Nanobody binding to a helix and its flanking loops on Acidaminobacter 8-oxo-dGTP diphosphatase

This site on the 8-oxo-dGTP diphosphatase from Acidaminobacter mixes charge with grease. One helix displays acidic, basic and hydrophobic side chains close together, with strands and polar loops alongside. A binder, here a nanobody (VHH), has to cover the nonpolar surface without stranding the charges beside it. Every structure and binding outcome below is a computational prediction, and none comes from an assay.

Target sequence: MKVFGTIEPHVNYIYRPGAYGLLTREDKVGIVKSPLGLFLIGGGIESGESEEDCLIREGFEEAGCALSVGDYLETVDEFVIVKGSLEAYHKRISAYRVEIMSCGHAQLESDHQLLWMDKAEAVASMYLRGQAYLIETYL

Starting nanobody: QVQLAESGGGLVQPGGSLRLSCSASGGTSGITILGWYRQAPGKQRELVASILASRRERTNYADSVKGRFTISRDNVEKRVYLEMNNLKPEDTAVYYCNAINTKGEYWGQGTQVTVSS

Structure prediction before any mutation:
């Protein structure tokens, strides 16, 4: 399993398994803009969720979109200290291909916005290096 | 494919109550999100309430209905309910049931709710 980020000594990393979607439309990559930066659509798995359930929920909450979940691709680990915060995470990033079935649902995370970016721009701009790797490898 | 059928709409006076029911049939396994939406004439369809199908129920409500409406589901009968209390004229709309699974998104045909004195 590939590992991204620098592990800082004496930092307690909170384990965060999550599911994330690789989303394309007309040769562009679907990327979520948040106050922290640019991310793949997805997030942390909640108690009782499968990875697919997590993706469907996150699509609804982050983008107001109903997602279709396709193939599993790869799982990578990333160690990150959240900028401007005391929080440090060991993120386990499980990636799937996803497609939008519909949008225009009420977006529950109003500070998030789905963007469509060129692949090269997305790879250069991701907050998490593991997510940039996944975009470059599978798209 | 999942088929959805709503029932329980009607005419009610302000302050009254209604209970909407939505039955799901067909390929109902793997439904992840169930919801109620409404559309008033000349307005866009809006989320009223949603509920996750996971082991841990999570419900969400539009601000305009919090404290008055309750979404629930019956896992055995594959039904979702919307209990609507203290109804107001602005709750007048066609109410739609919605379901999302890993393969599709599904809508009912809608049921009319009219709140008028």
């Amino acid at each position: 399993m590939k590992v991204f980020g620098t592990i800082e000594p004496h930092v307690n990393y909170i384990y965060r398994p999550g599911a994330y979607g690789l989303l394309t439309r007309e040769d562009k990559v679907g990327i979520v803009k948040s106050p922290l930066g640019l991310f793949l659509i997805g997030g942390g798995i909640e108690s009782g969720e499968s990875e697919e359930d997590c993706l469907i929920r996150e699509g609804f909450e982050e983008a107001g979109c109903a997602l279709s979940v396709g193939d599993y691709l790869e799982t990578v680990d990333e160690f990150v200290i959240v900028k401007g915060s005391l929080e440090a995470y060991h993120k386990r990033i499980s990636a799937y291909r996803v497609e939008i079935m519909s949008c225009g649902h009420a977006q529950l995370e109003s500070d998030h916005q789905l963007l469509w970016m060129d692949k090269a721009e997305a790879v250069a701009s991701m907050y998490l290096r593991g997510q940039a790797y996944l975009i470059e490898t599978y798209l | 494919q999942v088929q959805l059928a709503e029932s329980g709409g009607g005419l009610v006076q302000p302050g009254g109550s209604l209970r909407l029911s939505c039955s799901a049939s067909g390929g109902t396994s793997g439904i992840t999100i169930l919801g109620w939406y409404r559309q008033a004439p000349g307005k866009q369809r809006e989320l009223v309430a949603s509920i996750l199908a996971s082991r841990r129920e999570r419900t969400n409500y539009a601000d305009s209905v919090k404290g008055r409406f309750t979404i629930s589901r019956d896992n055995v009968e594959k039904r979702v309910y919307l209990e609507m209390n203290n109804l107001k004229p602005e709750d007048t709309a066609v109410y739609y049931c919605n379901a999302i699974n890993t393969k599709g998104e599904y809508w009912g045909q809608g049921t009319q709710v009219t709140v008028s004195s």

Numbering runs sequentially along each chain and follows no antibody scheme. All edits are in the nanobody. Each mutant is made from, and compared with, the reference, meaning the best design so far.

Mutant 1, T32I+N101R, seems not to matter for predicted binding. In CDR1, T32 hydrogen-bonds to target D53 and rests against target D53 and I56. Isoleucine keeps the packing but has no hydroxyl for the bond. Position 101 in CDR3 only grazes the target with either side chain. Framework Y37 gains packing on target H105, which may offset the lost bond. The starting design remains the reference.

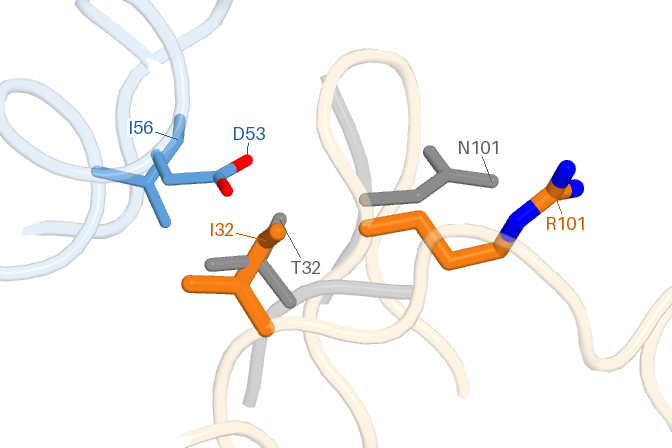
T32I+N101R near target D53 and I56, with old side chains in gray, new ones in orange and target residues in blue. In every panel, a dashed line is a polar contact in that particular model; the text follows the consensus of the predictions, so the two can differ.

Mutant 2 swaps in S50Y+N101T+T102V, which is predicted to make a stronger binder. In CDR2, S50 hardly reaches target F60, whereas tyrosine lies against target F60 and L108 and hydrogen-bonds to target E61. Position 101 stays peripheral. In CDR3, V102 keeps threonine's packing on target E52 but, in this model, loses the contact with target I56 and the backbone hydrogen bond to target V69. The aromatic ring is the plausible source of the gain, though it is not tested alone. This mutant becomes the reference.

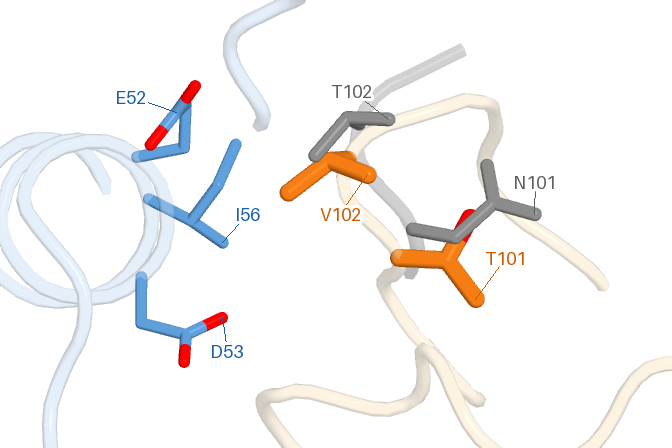
T102V and N101T near target E52, D53 and I56.

Mutant 3, the E105Q variant, is predicted to perform far worse than the reference. E105 in CDR3 hydrogen-bonds to target S102 and H105. Glutamine has a similar shape but no charge, and the mutant yields no reliable bound structure. The carboxylate may be the better acceptor for these partners, but there are no new contacts to inspect. The edit is dropped.

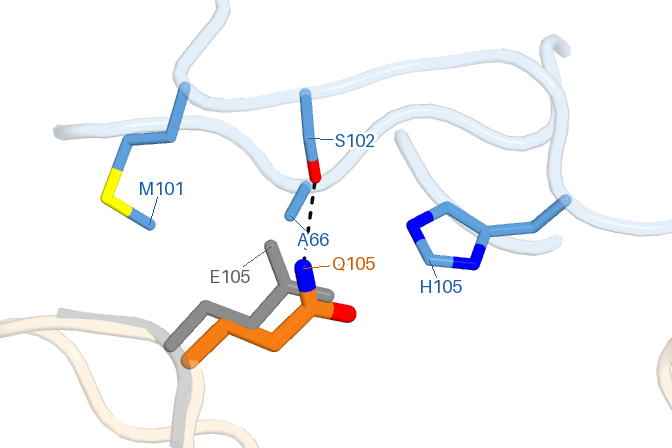
E105Q with target A66, M101, S102 and H105.

Mutant 4, K103R, appears to make little difference to modelled binding. K103 in CDR3 only brushes target M101, while arginine hydrogen-bonds to the backbone of target V69. An exposed hydrogen bond may earn little because it replaces bonds to water. The reference keeps lysine.

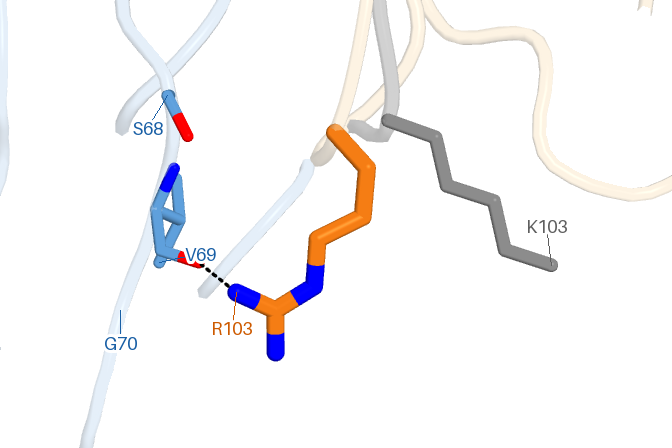
K103R beside target S68, V69 and G70.

Mutant 5 brings in G30K+T32N and is expected to bind more strongly. G30 in CDR1 has no lasting contact, but lysine lies against target D53 and forms a salt bridge with it. N32 retains the hydrogen bond to that aspartate and the packing on target I56. Elsewhere, binder Y50 gives up its bond to target E61 and, along with framework N60, bonds to the backbone of target A106. Binder E105 gains packing on target M101, and binder I100 loses it on target I56. Charge pairing is an attractive explanation, although the edits share the credit. Both are carried into the new reference.

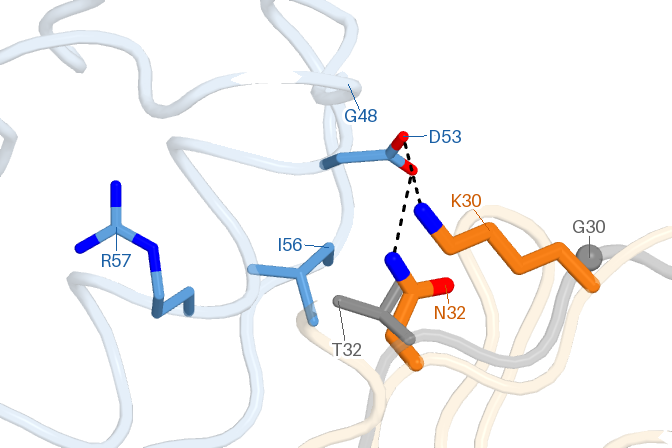
T32N and G30K with target G48, D53, I56 and R57.

Mutant 6, with Y50S+R58K+I100V, performs far worse against the target in the predictions. Serine still meets target F60 but loses tyrosine's contacts with target A106 and L108. In CDR2, K58 preserves arginine's salt bridges to target E46 and E61. In CDR3, V100 keeps isoleucine's packing on target A66 but leaves target F60. Shrinking positions 50 and 100 together probably uncovers too much nonpolar surface. None of the edits is kept.

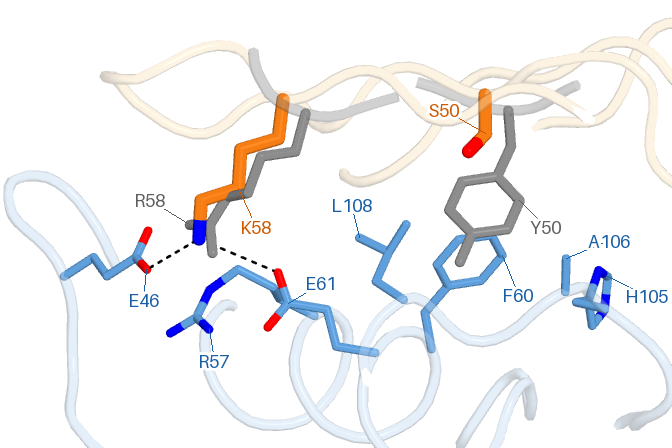
R58K and Y50S with target E46, R57, F60, E61, H105, A106 and L108.

Mutant 7 applies E105Q to the current reference, and it seems to hurt predicted binding. Glutamine still lies against target M101 but loses glutamate's hydrogen bond to target S102. Together with mutant 3, this suggests that the carboxylate matters as well as the shape. Glutamate stays.

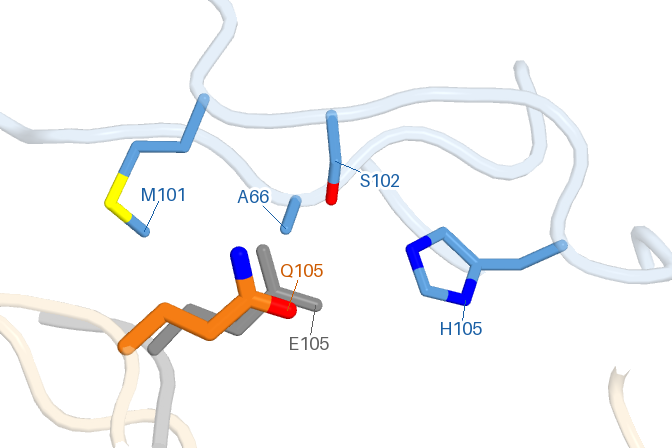
E105Q in the updated reference, near target A66, M101, S102 and H105.

Mutant 8 introduces I33L+N98D+T101L and is predicted to be a much weaker binder. I33 in CDR1 sits on target I56 and F60, while CDR3 residues N98 and T101 only skim target H105 and I56, respectively. The mutant has no dependable pose, so contacts cannot assign blame. Altered branching at 33, a new charge at 98 or added bulk at 101 could each be responsible. The reference stands.

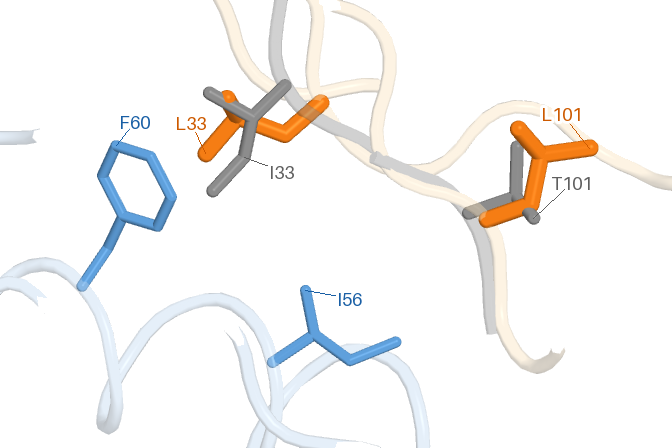
I33L and T101L near target I56 and F60.

Mutant 9, the N32D+R58K variant, is computed to perform worse than the reference. Aspartate still packs on target I56, but it replaces a hydrogen-bond donor with a negative charge right beside target D53. K58 holds the salt bridge to target E61 and loses the one to target E46. Either change could be costly, and neither is kept.

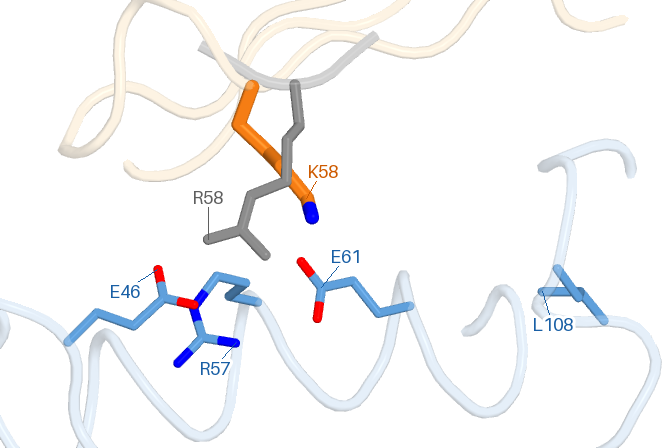
R58K with target E46, R57, E61 and L108.

Mutant 10, R58K alone, seems to leave predicted binding unchanged. Like arginine, lysine pairs with target E46 and E61 while sitting near the positive charge of target R57. Either cation apparently serves, which points to N32D as the likelier problem in mutant 9. The reference retains arginine.

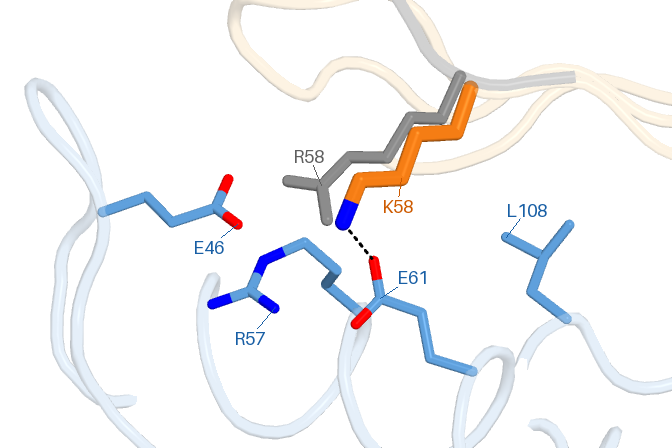
R58K as a single edit, beside target E46, R57, E61 and L108.

Mutant 11 swaps in K30H+Y50M+I100V, leaving a weaker predicted binder. Histidine, mostly neutral, loses the salt bridge and scarcely meets target D53. Methionine covers target F60 but not target A106 or L108, and the hydrogen bonds from binder positions 50 and 60 to the target A106 backbone disappear. V100 again touches target A66 without target F60. With losses at several places, no single cause stands out. The edits are discarded.

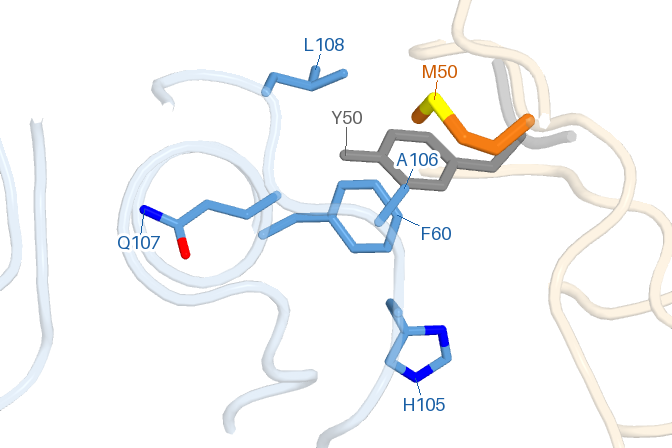
Y50M with target F60, H105, A106, Q107 and L108.

Mutant 12, the I100V variant, is predicted to outperform the reference. With binder Y50 present, valine packs on target F60 and A66 just as isoleucine does. The contacts do not explain the gain, though a smaller side chain may sit more easily in a tight space. This result and mutant 10 make Y50S the main suspect in mutant 6. V100 joins the reference.

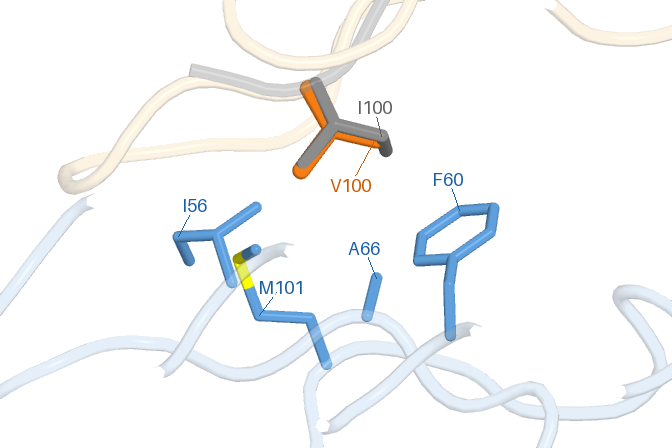
I100V among target I56, F60, A66 and M101.

Mutant 13, R55I+R58Y+T59D, all in CDR2, appears to harm modelled binding. I55 loses arginine's hydrogen bond to target S47. Y58 leans on target L108 in place of the salt bridges to target E46 and E61. D59 loses threonine's faint contact with target L108, and binder N60 no longer bonds to the target A106 backbone. Removing positive charge and adding negative charge probably suits this acidic patch poorly. The reference is unchanged.

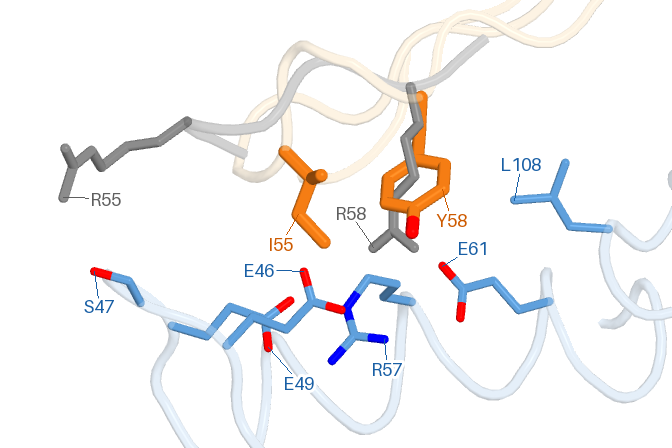
R58Y and R55I with target E46, S47, E49, R57, E61 and L108.

Mutant 14 swaps in G104L and is expected to be a stronger binder. This CDR3 position only grazes target M101 before and after, so the effect looks indirect. Neighbouring binder K103 gains hydrogen bonds to target S68 and the target V69 backbone, and framework L47 gains packing on target H105. Meanwhile, binder K30 loses packing on target D53, and binder N60 lets go of target A106 and L108. Replacing a flexible glycine may settle the loop against the target strand. This mutant becomes the reference.

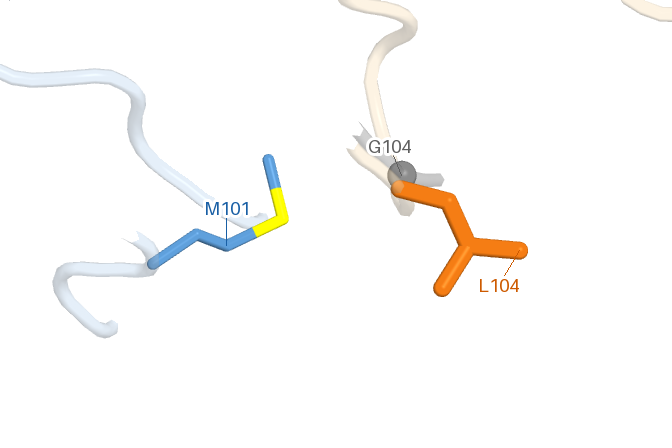
G104L near target M101.

Mutant 15, the R55N+T101V variant, does far worse than the reference in the predictions. Both positions touch the target only lightly before and after, 55 near target S47 and 101 near target I56, L67 and M101. Framework L47 and W107 lose their packing on target H105, while binder Y50 and N60 regain bonds to the target A106 backbone. The pose seems to shift, but the edited residues' own contacts do not explain so large a drop. Neither edit is kept.

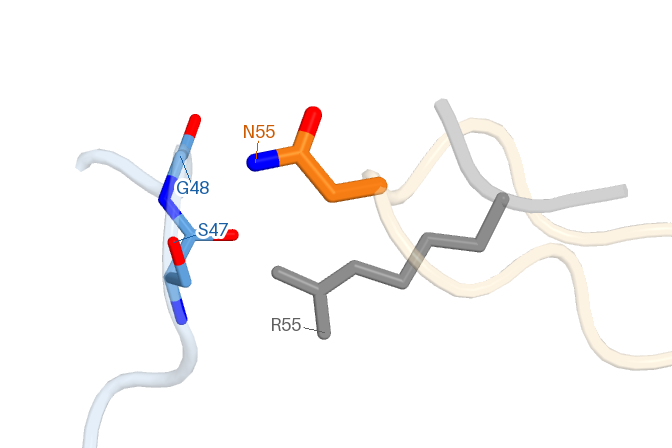
R55N near target S47 and G48, with the old binder superimposed on the new pose.

Mutant 16, V100L, seems to hurt predicted binding severely. Leucine keeps the packing on target F60 and A66 and extends to target I56, and binder K30 regains packing on target D53. More contact evidently need not mean a better fit. Since valine also beats isoleucine, the space probably favors a compact side chain branched close to the backbone. Valine stays.

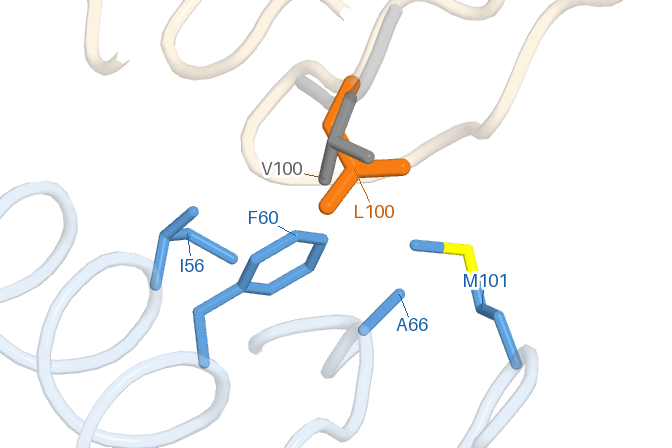
V100L among target I56, F60, A66 and M101.

Mutant 17 introduces N32S, giving a weaker predicted binder. Like asparagine, serine hydrogen-bonds to target D53 and touches target I56. Further away, binder L47 loses packing on target H105 and binder N60 gains it on target L108. The local contacts offer no clear reason for the decline, and the reference keeps asparagine.

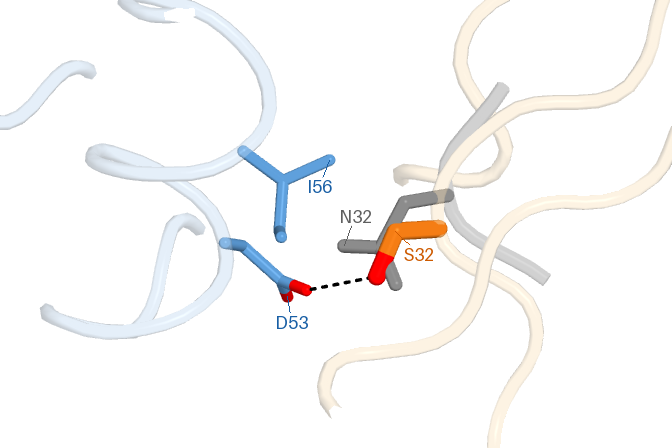
N32S beside target D53 and I56.

Mutant 18, the V102Y variant, is computed to perform worse than the reference. Both side chains pack on target E52 and I56, and in these models both residues make a backbone hydrogen bond with target V69. However, binder K103 loses its backbone bond to target S68, while binder N60 gains packing on target L108. The large ring may nudge CDR3 away from the strand. The edit is dropped.

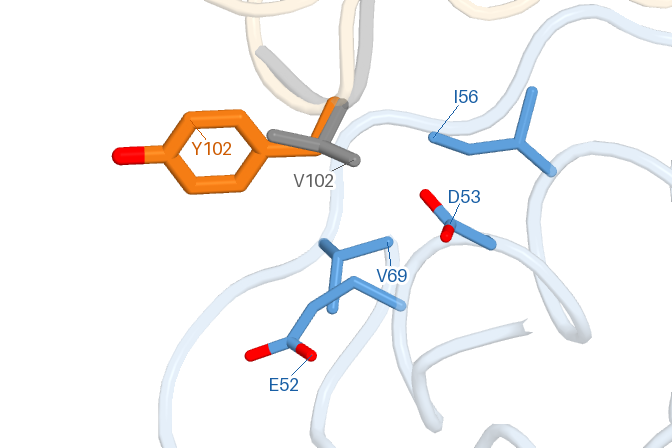
V102Y with target E52, D53, I56 and V69.

The best design overall is mutant 14, which carries G30K+T32N+S50Y+I100V+N101T+T102V+G104L. It is predicted to bind far better than the starting nanobody, and its interface is modelled with confidence.

Final nanobody: QVQLAESGGGLVQPGGSLRLSCSASGGTSKINILGWYRQAPGKQRELVAYILASRRERTNYADSVKGRFTISRDNVEKRVYLEMNNLKPEDTAVYYCNAVTVKLEYWGQGTQVTVSS

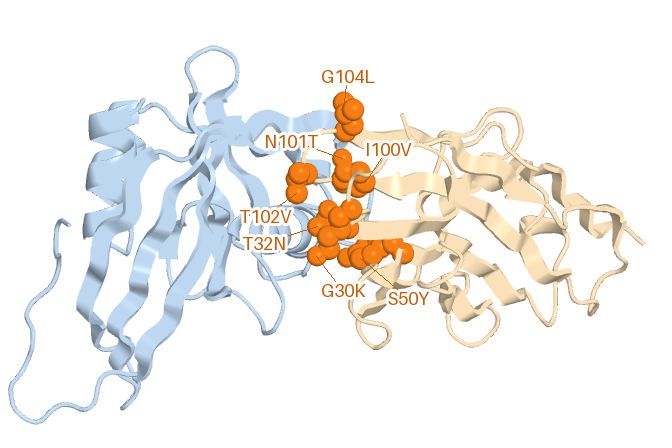
The whole final complex, with the target in pale blue, the binder in pale orange and side chains that differ from the start as orange spheres.

The predictions favor a closely fitted hydrophobic centre over target I56, F60 and A66. The binder supplies it with I33, an aromatic Y50 that also reaches target A106, and compact valines at 100 and 102. Leucine at 100 and tyrosine at 102 are disfavored, as are the combinations that remove the ring at 50.

Around that centre, the models favor complementary polar groups. Binder K30 and N32 meet target D53, arginine or lysine at binder position 58 meets target E46 and E61, and binder E105 meets target S102 and H105. Framework Y37, L47 and W107 also gather around target H105. Binder positions 102 and 103 hydrogen-bond to the target strand at S68 and V69, apparently helped by leucine in place of glycine at 104. The predictions argue against an acid or serine at 32, stripping positive charge from CDR2, and neutralizing E105. Even the lightly contacting positions 55 and 101 call for care, since changing them together can sharply weaken predicted binding.